Side-chain changes in a nanobody designed against a bacterial aldehyde decarbonylase

The target was a bacterial long-chain fatty aldehyde decarbonylase. The site lay almost entirely on helices and mixed hydrophobic side chains with polar and charged ones. The binder was a 112-residue nanobody, numbered here sequentially along its chain, as is the target.

Target sequence: MNALVQQDWQSFLDEVTASESKHYLWLRSLSYLEYIGYRKMVKALGYDNVNKGVYHHLTDEIQHSYMLRELAEKNFGRQKAESFSQEYQDIAEDYFQKIDGEIDAWVQKSNGAENPLYCYLLTSFIVEKRAMSVYPHYYSRLSEAPSKIIIQKIIKDESEHLSYLEGKMPLVPGFSEGQADALLAFESECFSEYLRRMQACFHRACAA

Starting nanobody: EVQLVESGGGLVQAGGSLRLSCVASGITLDDYAMAWYRQPPGNERDWVATIVYDLELYADSVKGRFTVSRDNAKNTLYLQMNSLEPEDTATYYCWDYEHSIWGQGTLVTVSS

Every structure and every effect on binding described here was predicted by computer, and none was measured. Each variant was made from, and compared with, the best design up to that point, called the parent sequence.

The first variant changed valine 52 to alanine in CDR2, where the valine had rested against the target's Pro136. This was predicted to boost binding, and the alanine was carried forward. It still touched Pro136, while the binder's Tyr53 gained contact with the target's Pro136 and His137, and its Leu55 reached the target's Ile155. The smaller side chain probably let the loop settle closer to the helices.

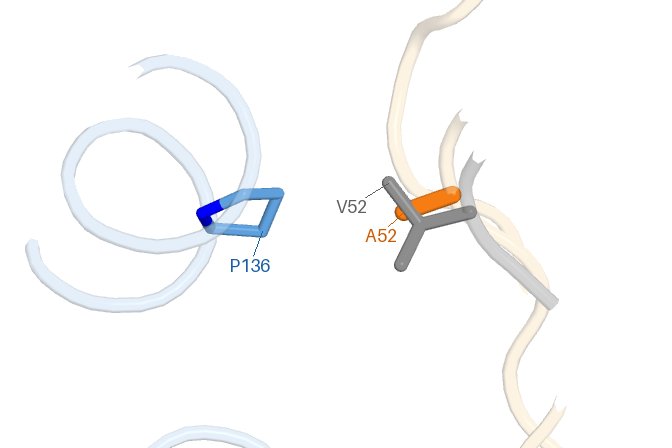
Valine 52 to alanine beside the target's Pro136, with the old side chain gray, the new one orange and target residues blue. Each close-up shows one of several predicted models, with close polar atoms joined by dashes; the description keeps to bonds found in a majority of the models.

Next, alanine 33 to serine in CDR1 was paired with tyrosine 97 to phenylalanine in CDR3. The alanine had touched the target's Pro136, and the tyrosine its Met132 and Leu162. Predicted binding stayed about the same, so neither change was kept. Ser33 hydrogen-bonded to the backbone of the target's Met132, and Phe97 preserved the ring's packing. Polar contacts from the binder's Tyr32 and Asp54 disappeared, so gains and losses may have cancelled.

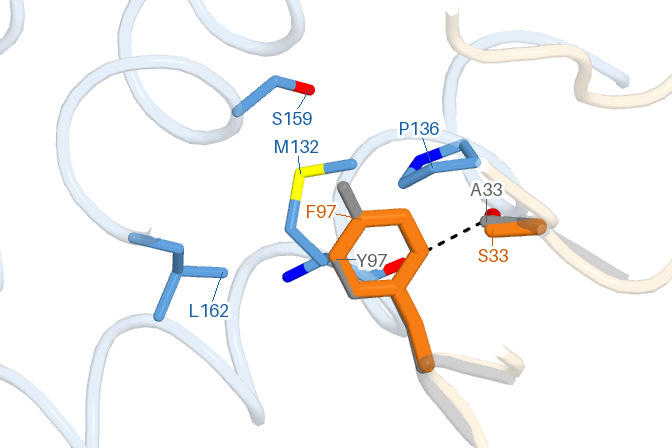
Alanine 33 to serine and tyrosine 97 to phenylalanine, with the target's Met132, Pro136, Ser159 and Leu162.

Another variant changed tyrosine 32 to asparagine. This CDR1 ring had lain against the target's Gln6 and His137, hydrogen-bonding to Gln6. The change was computed to be favorable and joined the parent sequence. Asn32 kept the hydrogen bond without the packing. The binder's Trp95 now reached the target's Phe125 and Leu162, and the backbone of its Tyr97 bonded to the target's Lys129. Less bulk in CDR1 may have helped CDR3 seat itself, outweighing a lost salt bridge from the binder's Asp54 to the target's Lys148.

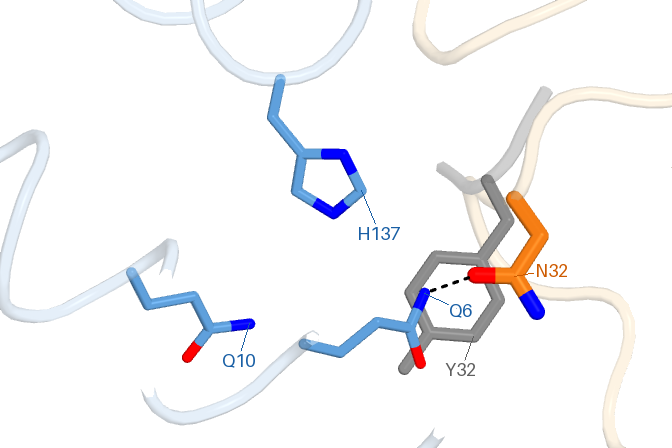
Tyrosine 32 to asparagine, with the target's Gln6, Gln10 and His137.

Aspartate 54 to tyrosine in CDR2 was then combined with tyrosine 97 to phenylalanine. The aspartate had only grazed the target's Tyr139. Tyr97, besides its packing and backbone bond, by now donated or accepted a hydrogen bond at the target's Ser159. The pair was predicted to diminish binding greatly. Tyr54 lay against Tyr139, while Phe97 kept everything except the Ser159 bond. Losing that hydroxyl may have mattered more in this parent, but the new bulk at position 54 could equally have been responsible.

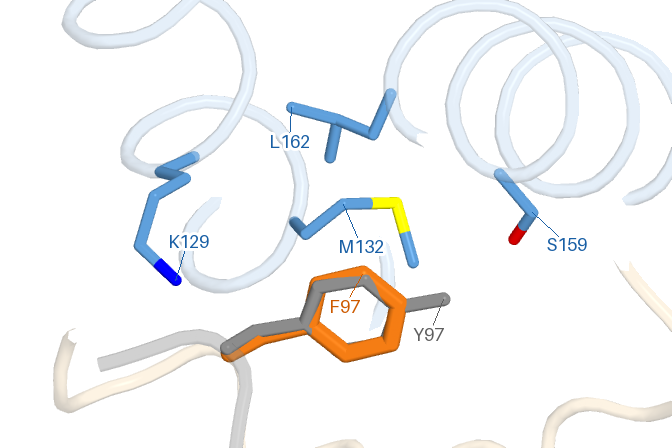
Tyrosine 97 to phenylalanine, with the target's Lys129, Met132, Ser159 and Leu162.

The following variant changed tyrosine 97 to glutamine and histidine 99 to asparagine. Both CDR3 residues had made backbone hydrogen bonds to the target's Lys129, with the tyrosine also engaging its Met132, Ser159 and Leu162. The computed effect was strongly unfavorable. Gln97 retained only Met132, Asn99 had no stable contact, and the binder's Tyr37 and Thr50 lost their bonds to the target's Ser159. A flexible amide probably filled the ring's space poorly, though either change could have contributed.

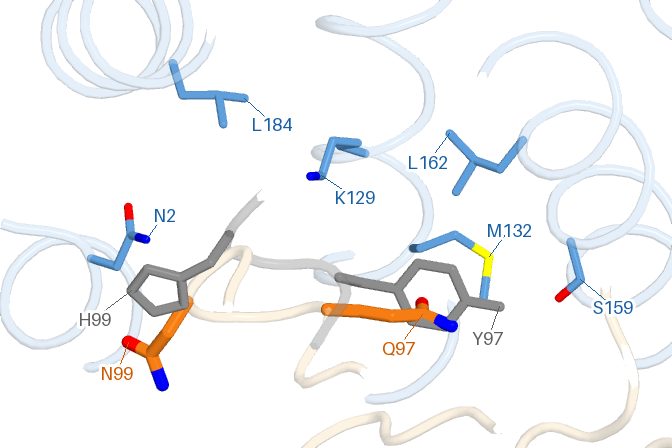
Tyrosine 97 to glutamine and histidine 99 to asparagine, with target residues including Lys129, Met132, Ser159 and Leu162.

Leucine 57 to valine in CDR2 came together with isoleucine 101 to valine in CDR3. The leucine had touched the target's Ile155 and Lys156, whereas the isoleucine had no lasting contact. Together they were predicted to boost binding, and both were kept. Val57 stayed against Lys156, Val101 brushed the target's Glu177, and the binder's Glu98 reached the target's Met1. Some polar framework contacts were lost, so the contacts did not readily explain the gain, and neither valine could be credited alone.

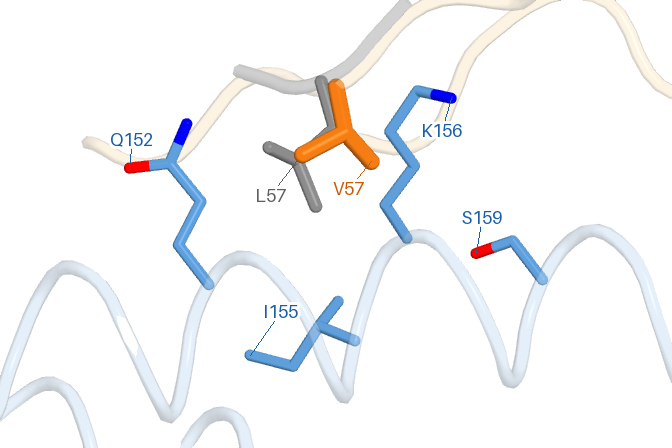
Leucine 57 to valine, with the target's Gln152, Ile155, Lys156 and Ser159.

Threonine 50 to aspartate and valine 57 to isoleucine were tried next, both in CDR2. The threonine had hydrogen-bonded to the target's Ser159, and the valine had leaned on its Lys156. This combination was computed to be highly unfavorable. No reliable binding arrangement emerged, leaving no new contacts to interpret. An enclosed charge at position 50 or crowding at position 57 were both plausible causes.

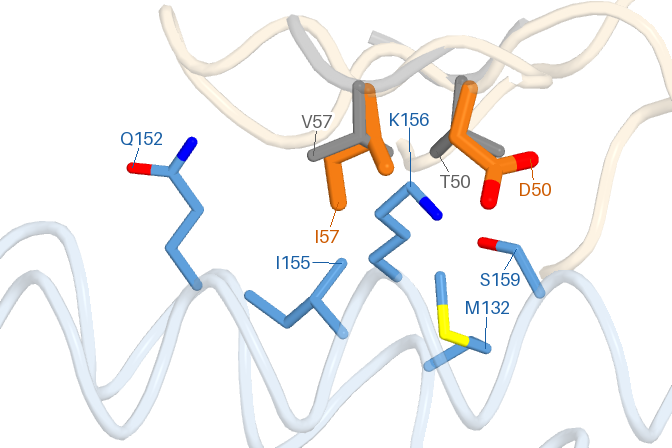
Threonine 50 to aspartate and valine 57 to isoleucine, laid onto the parent's pose with the target's Met132, Ile155, Lys156 and Ser159.

Histidine 99 to asparagine was then made alone, at a residue whose backbone had bonded to the target's Lys129. It was predicted to diminish binding. Asn99 made no steady contact, and although the binder's Ser100 picked up a bond to Lys129, its Trp95 left the target's Phe125 and its Arg45 lost a salt bridge to the target's Glu166. Since any residue offers a backbone, the histidine side chain presumably helped by positioning the loop.

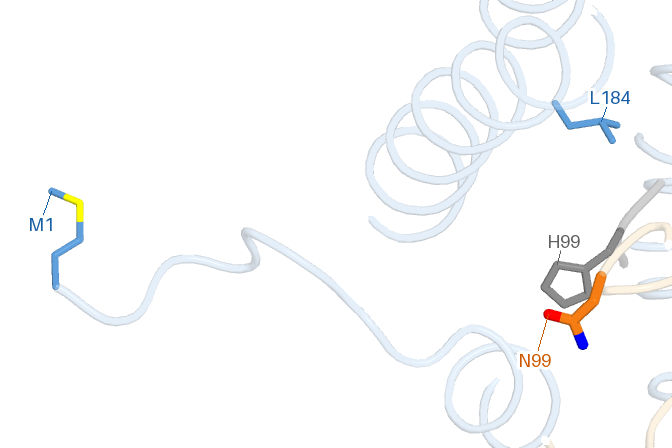
Histidine 99 to asparagine, with the target's Met1 and Leu184.

Tyrosine 97 to phenylalanine returned alongside serine 100 to methionine. The tyrosine had held the target's Lys129, Met132, Ser159 and Leu162, and the CDR3 serine had hydrogen-bonded to its Asp181 and the backbone of its Glu177. Predicted binding diminished sharply. Phe97 kept its packing but neither hydrogen bond, and Met100 lay against the target's Lys129 and Leu184. The binder's Arg45 and Trp95 again lost their hold on the target's Glu166 and Phe125. The long methionine may have displaced CDR3, but its share could not be separated from the missing hydroxyl at 97.

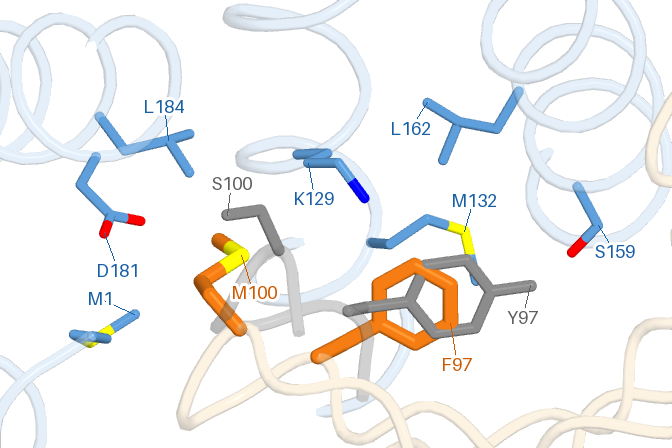
Tyrosine 97 to phenylalanine and serine 100 to methionine, with target residues including Lys129, Ser159, Asp181 and Leu184.

Threonine 50 to aspartate was also tested by itself, replacing the hydroxyl that bonded to the target's Ser159. The result was computed to be very unfavorable. The nanobody adopted a different pose, with Asp50 against the target's Ile149. A carboxylate is costly to strip of water, and the original site apparently could not compensate. This change could thus have accounted for the earlier loss without any help from Ile57.

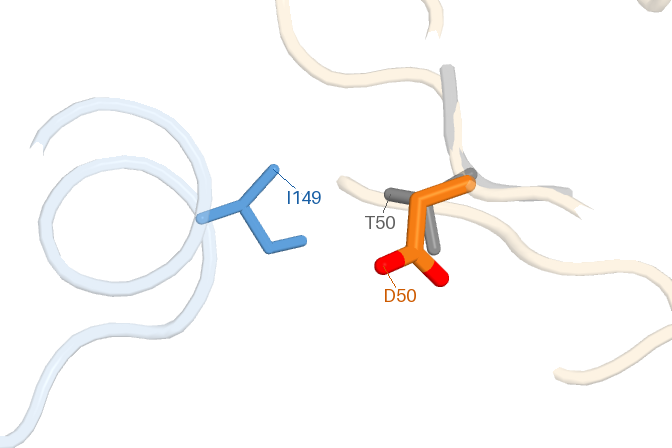
Threonine 50 to aspartate beside the target's Ile149, with the parent laid onto the variant's pose.

A further variant changed leucine 55 to glycine and serine 100 to lysine. The CDR2 leucine had nestled among the target's Tyr139, Gln152 and Ile155, and the serine had bonded to its Glu177 and Asp181. A large drop in binding was predicted, and the complex had no dependable pose. Glycine would remove the hydrophobic packing, while lysine might be too long for the serine's place despite the acidic neighbors.

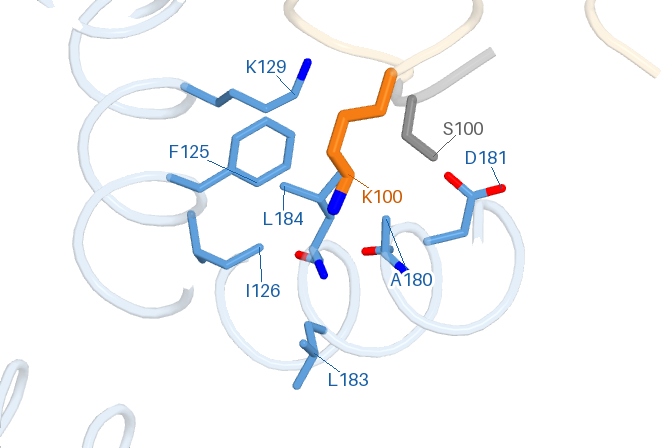
Serine 100 to lysine, laid onto the parent's pose with target residues including Phe125, Lys129, Asp181 and Leu184.

Leucine 55 to glutamate altered only the residue lying among the target's Tyr139, Gln152 and Ile155. It was computed to be strongly unfavorable, and the nanobody could not be placed with confidence. Glutamate is close to leucine in size, which suggested that this patch needed a nonpolar partner.

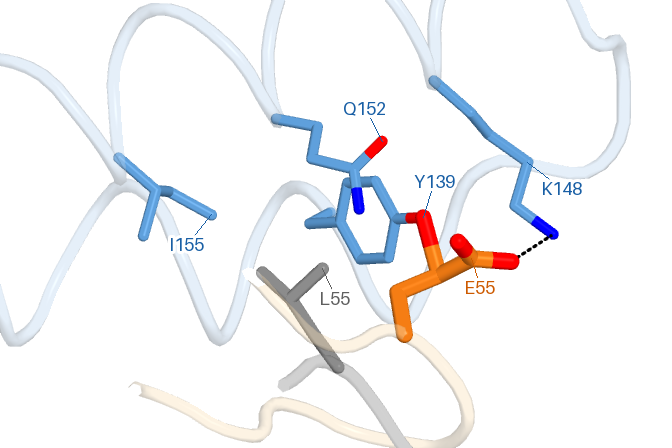
Leucine 55 to glutamate, with the target's Tyr139, Lys148, Gln152 and Ile155.

Valine 57 to methionine lengthened the side chain resting on the target's Lys156. This was predicted to diminish binding substantially. Met57 touched both Lys156 and the target's Ile155, but the binder's framework Asp60 lost its salt bridge to Lys156. The extra length may have disturbed the lysine, trading a useful charge pair for less valuable packing.

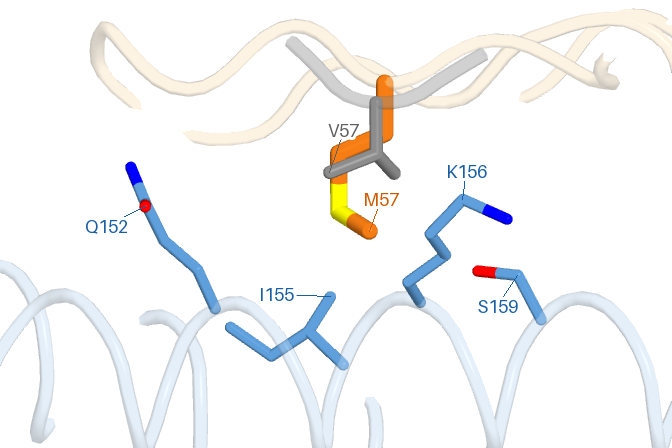
Valine 57 to methionine, with the target's Gln152, Ile155, Lys156 and Ser159.

Leucine 55 to tryptophan put a large ring where the leucine had met the target's Tyr139, Gln152 and Ile155. The computed outcome was highly unfavorable, with no trustworthy pose. Hydrophobic character alone seemed insufficient, probably because the indole was too big for the space.

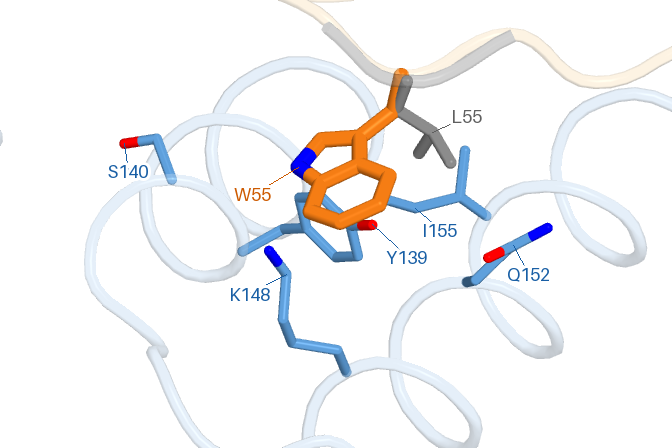
Leucine 55 to tryptophan, laid onto the parent's pose with target residues including Tyr139, Gln152 and Ile155.

In CDR3, aspartate 96 to isoleucine was combined with glutamate 98 to alanine. The aspartate had skimmed the target's Lys129, while the glutamate had touched its Met1 and hydrogen-bonded to its Ser133. The pair was predicted to boost binding and became part of the parent sequence. Ile96 and Ala98 only brushed the target's Lys129 and Leu184, respectively, but the backbone of the binder's Trp102 gained a bond to the target's Glu177. Shedding negative charge near the target's acidic Glu177 and Asp181 may have helped, although neither change was tested alone.

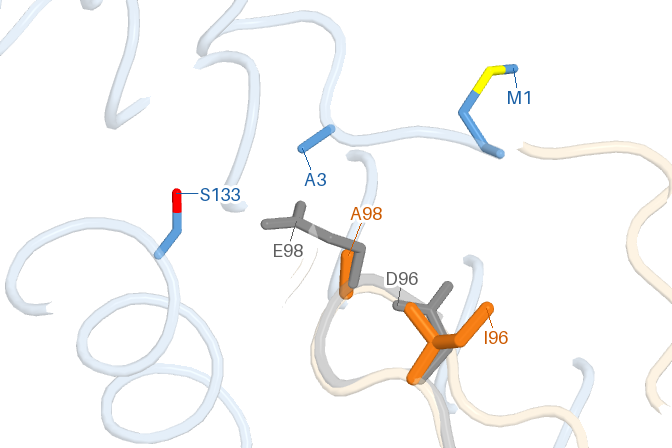
Aspartate 96 to isoleucine and glutamate 98 to alanine, with the target's Met1, Ala3 and Ser133.

Tyrosine 97 to aspartate replaced the residue that packed against the target's Met132 and Leu162 and bonded to its Lys129 and Ser159. Binding was predicted to diminish greatly. Asp97 scarcely reached the target's Met132 and Ser133, and the binder's Arg45, Trp95 and His99 lost contacts as well. A short, charged side chain was probably unable to cover this hydrophobic surface or brace the loop.

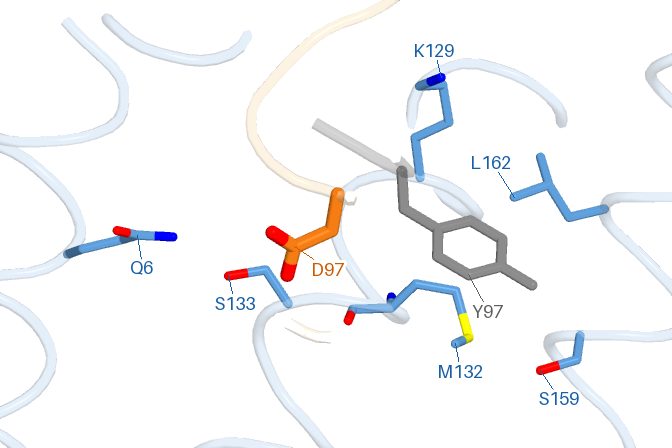
Tyrosine 97 to aspartate, with target residues including Lys129, Met132, Ser133, Ser159 and Leu162.

Serine 100 to valine removed the hydroxyl from the residue bonded to the target's Glu177 and Asp181. The change was computed to be roughly neutral, and the serine stayed. Val100 packed against the target's Phe125, Glu177 and Ala180, while the binder's Trp102 lost its bond to Glu177. Compact hydrophobic packing apparently made up for the hydrogen bonds.

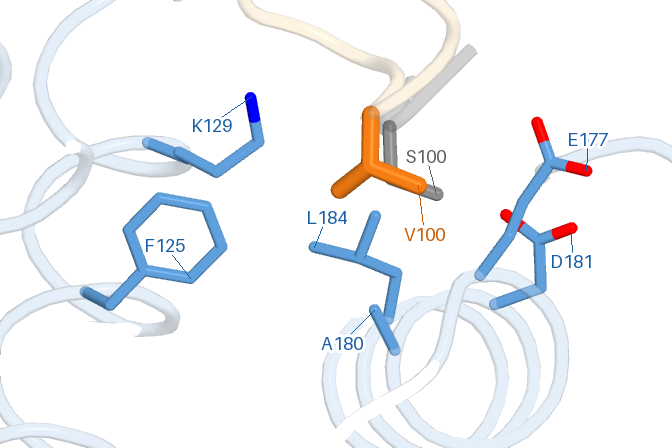
Serine 100 to valine, with target residues including Phe125, Glu177, Ala180 and Asp181.

Leucine 55 to glycine was also paired with serine 100 to glycine, removing side chains that had met the target's Tyr139, Gln152 and Ile155 in one case and its Glu177 and Asp181 in the other. The computed effect was very unfavorable. The nanobody shifted to another pose, with Gly55 making no stable contact and Gly100 grazing the target's Gln152. Losing the leucine was a likely cause given the other results at 55, though added CDR3 flexibility could have contributed.

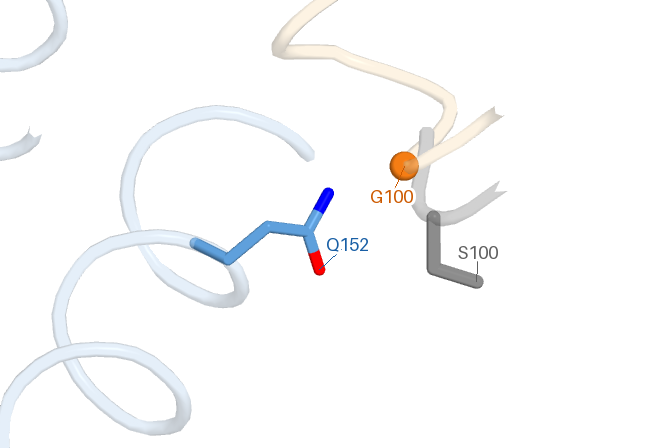
Serine 100 to glycine beside the target's Gln152, with the parent laid onto the variant's pose.

The best design overall carried Asn32, Ala52, Val57, Ile96, Ala98 and Val101. It was predicted to bind far better than the starting nanobody, with a confidently modelled interface.

Final sequence: EVQLVESGGGLVQAGGSLRLSCVASGITLDDNAMAWYRQPPGNERDWVATIAYDLEVYADSVKGRFTVSRDNAKNTLYLQMNSLEPEDTATYYCWIYAHSVWGQGTLVTVSS

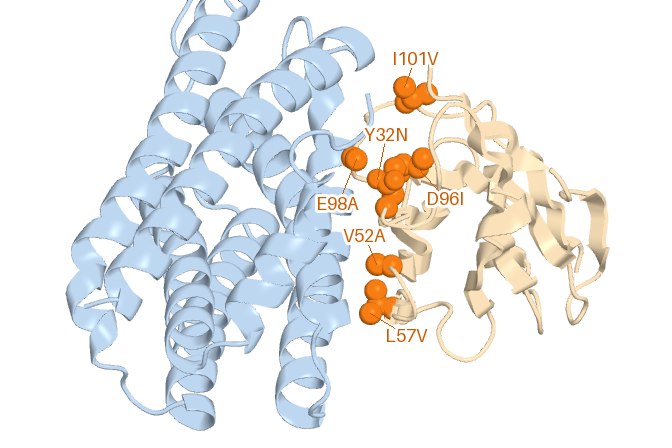
The final complex, with the target pale blue, the binder pale orange and side chains that differ from the start as orange spheres.

The predictions favored a binder built around three positions: a medium-sized hydrophobic leucine at 55 against the target's Tyr139, Gln152 and Ile155; a tyrosine at 97 covering its Met132 and Leu162 and reaching its Ser159; and a small, neutral threonine at 50, also bonded to Ser159. In support, the binder's Tyr53 lay on the target's Pro136, His137 and Ser140, Trp95 on its Phe125, and Trp47 on its Ser159 and Glu160. The binder's Arg45 and Asp60 paired with the target's Glu166 and Lys156.

Around those anchors, the predictions favored smaller side chains at binder positions 32 and 52, valine over methionine at 57, histidine over asparagine at 99, and an uncharged pair at 96 and 98. Position 100 accepted either serine or valine. They argued against acidic residues at 50, 55 or 97, a bulky ring at 55 and, less certainly because other changes came with them, glycine at 55, long side chains at 100 and removal of the hydroxyl at 97.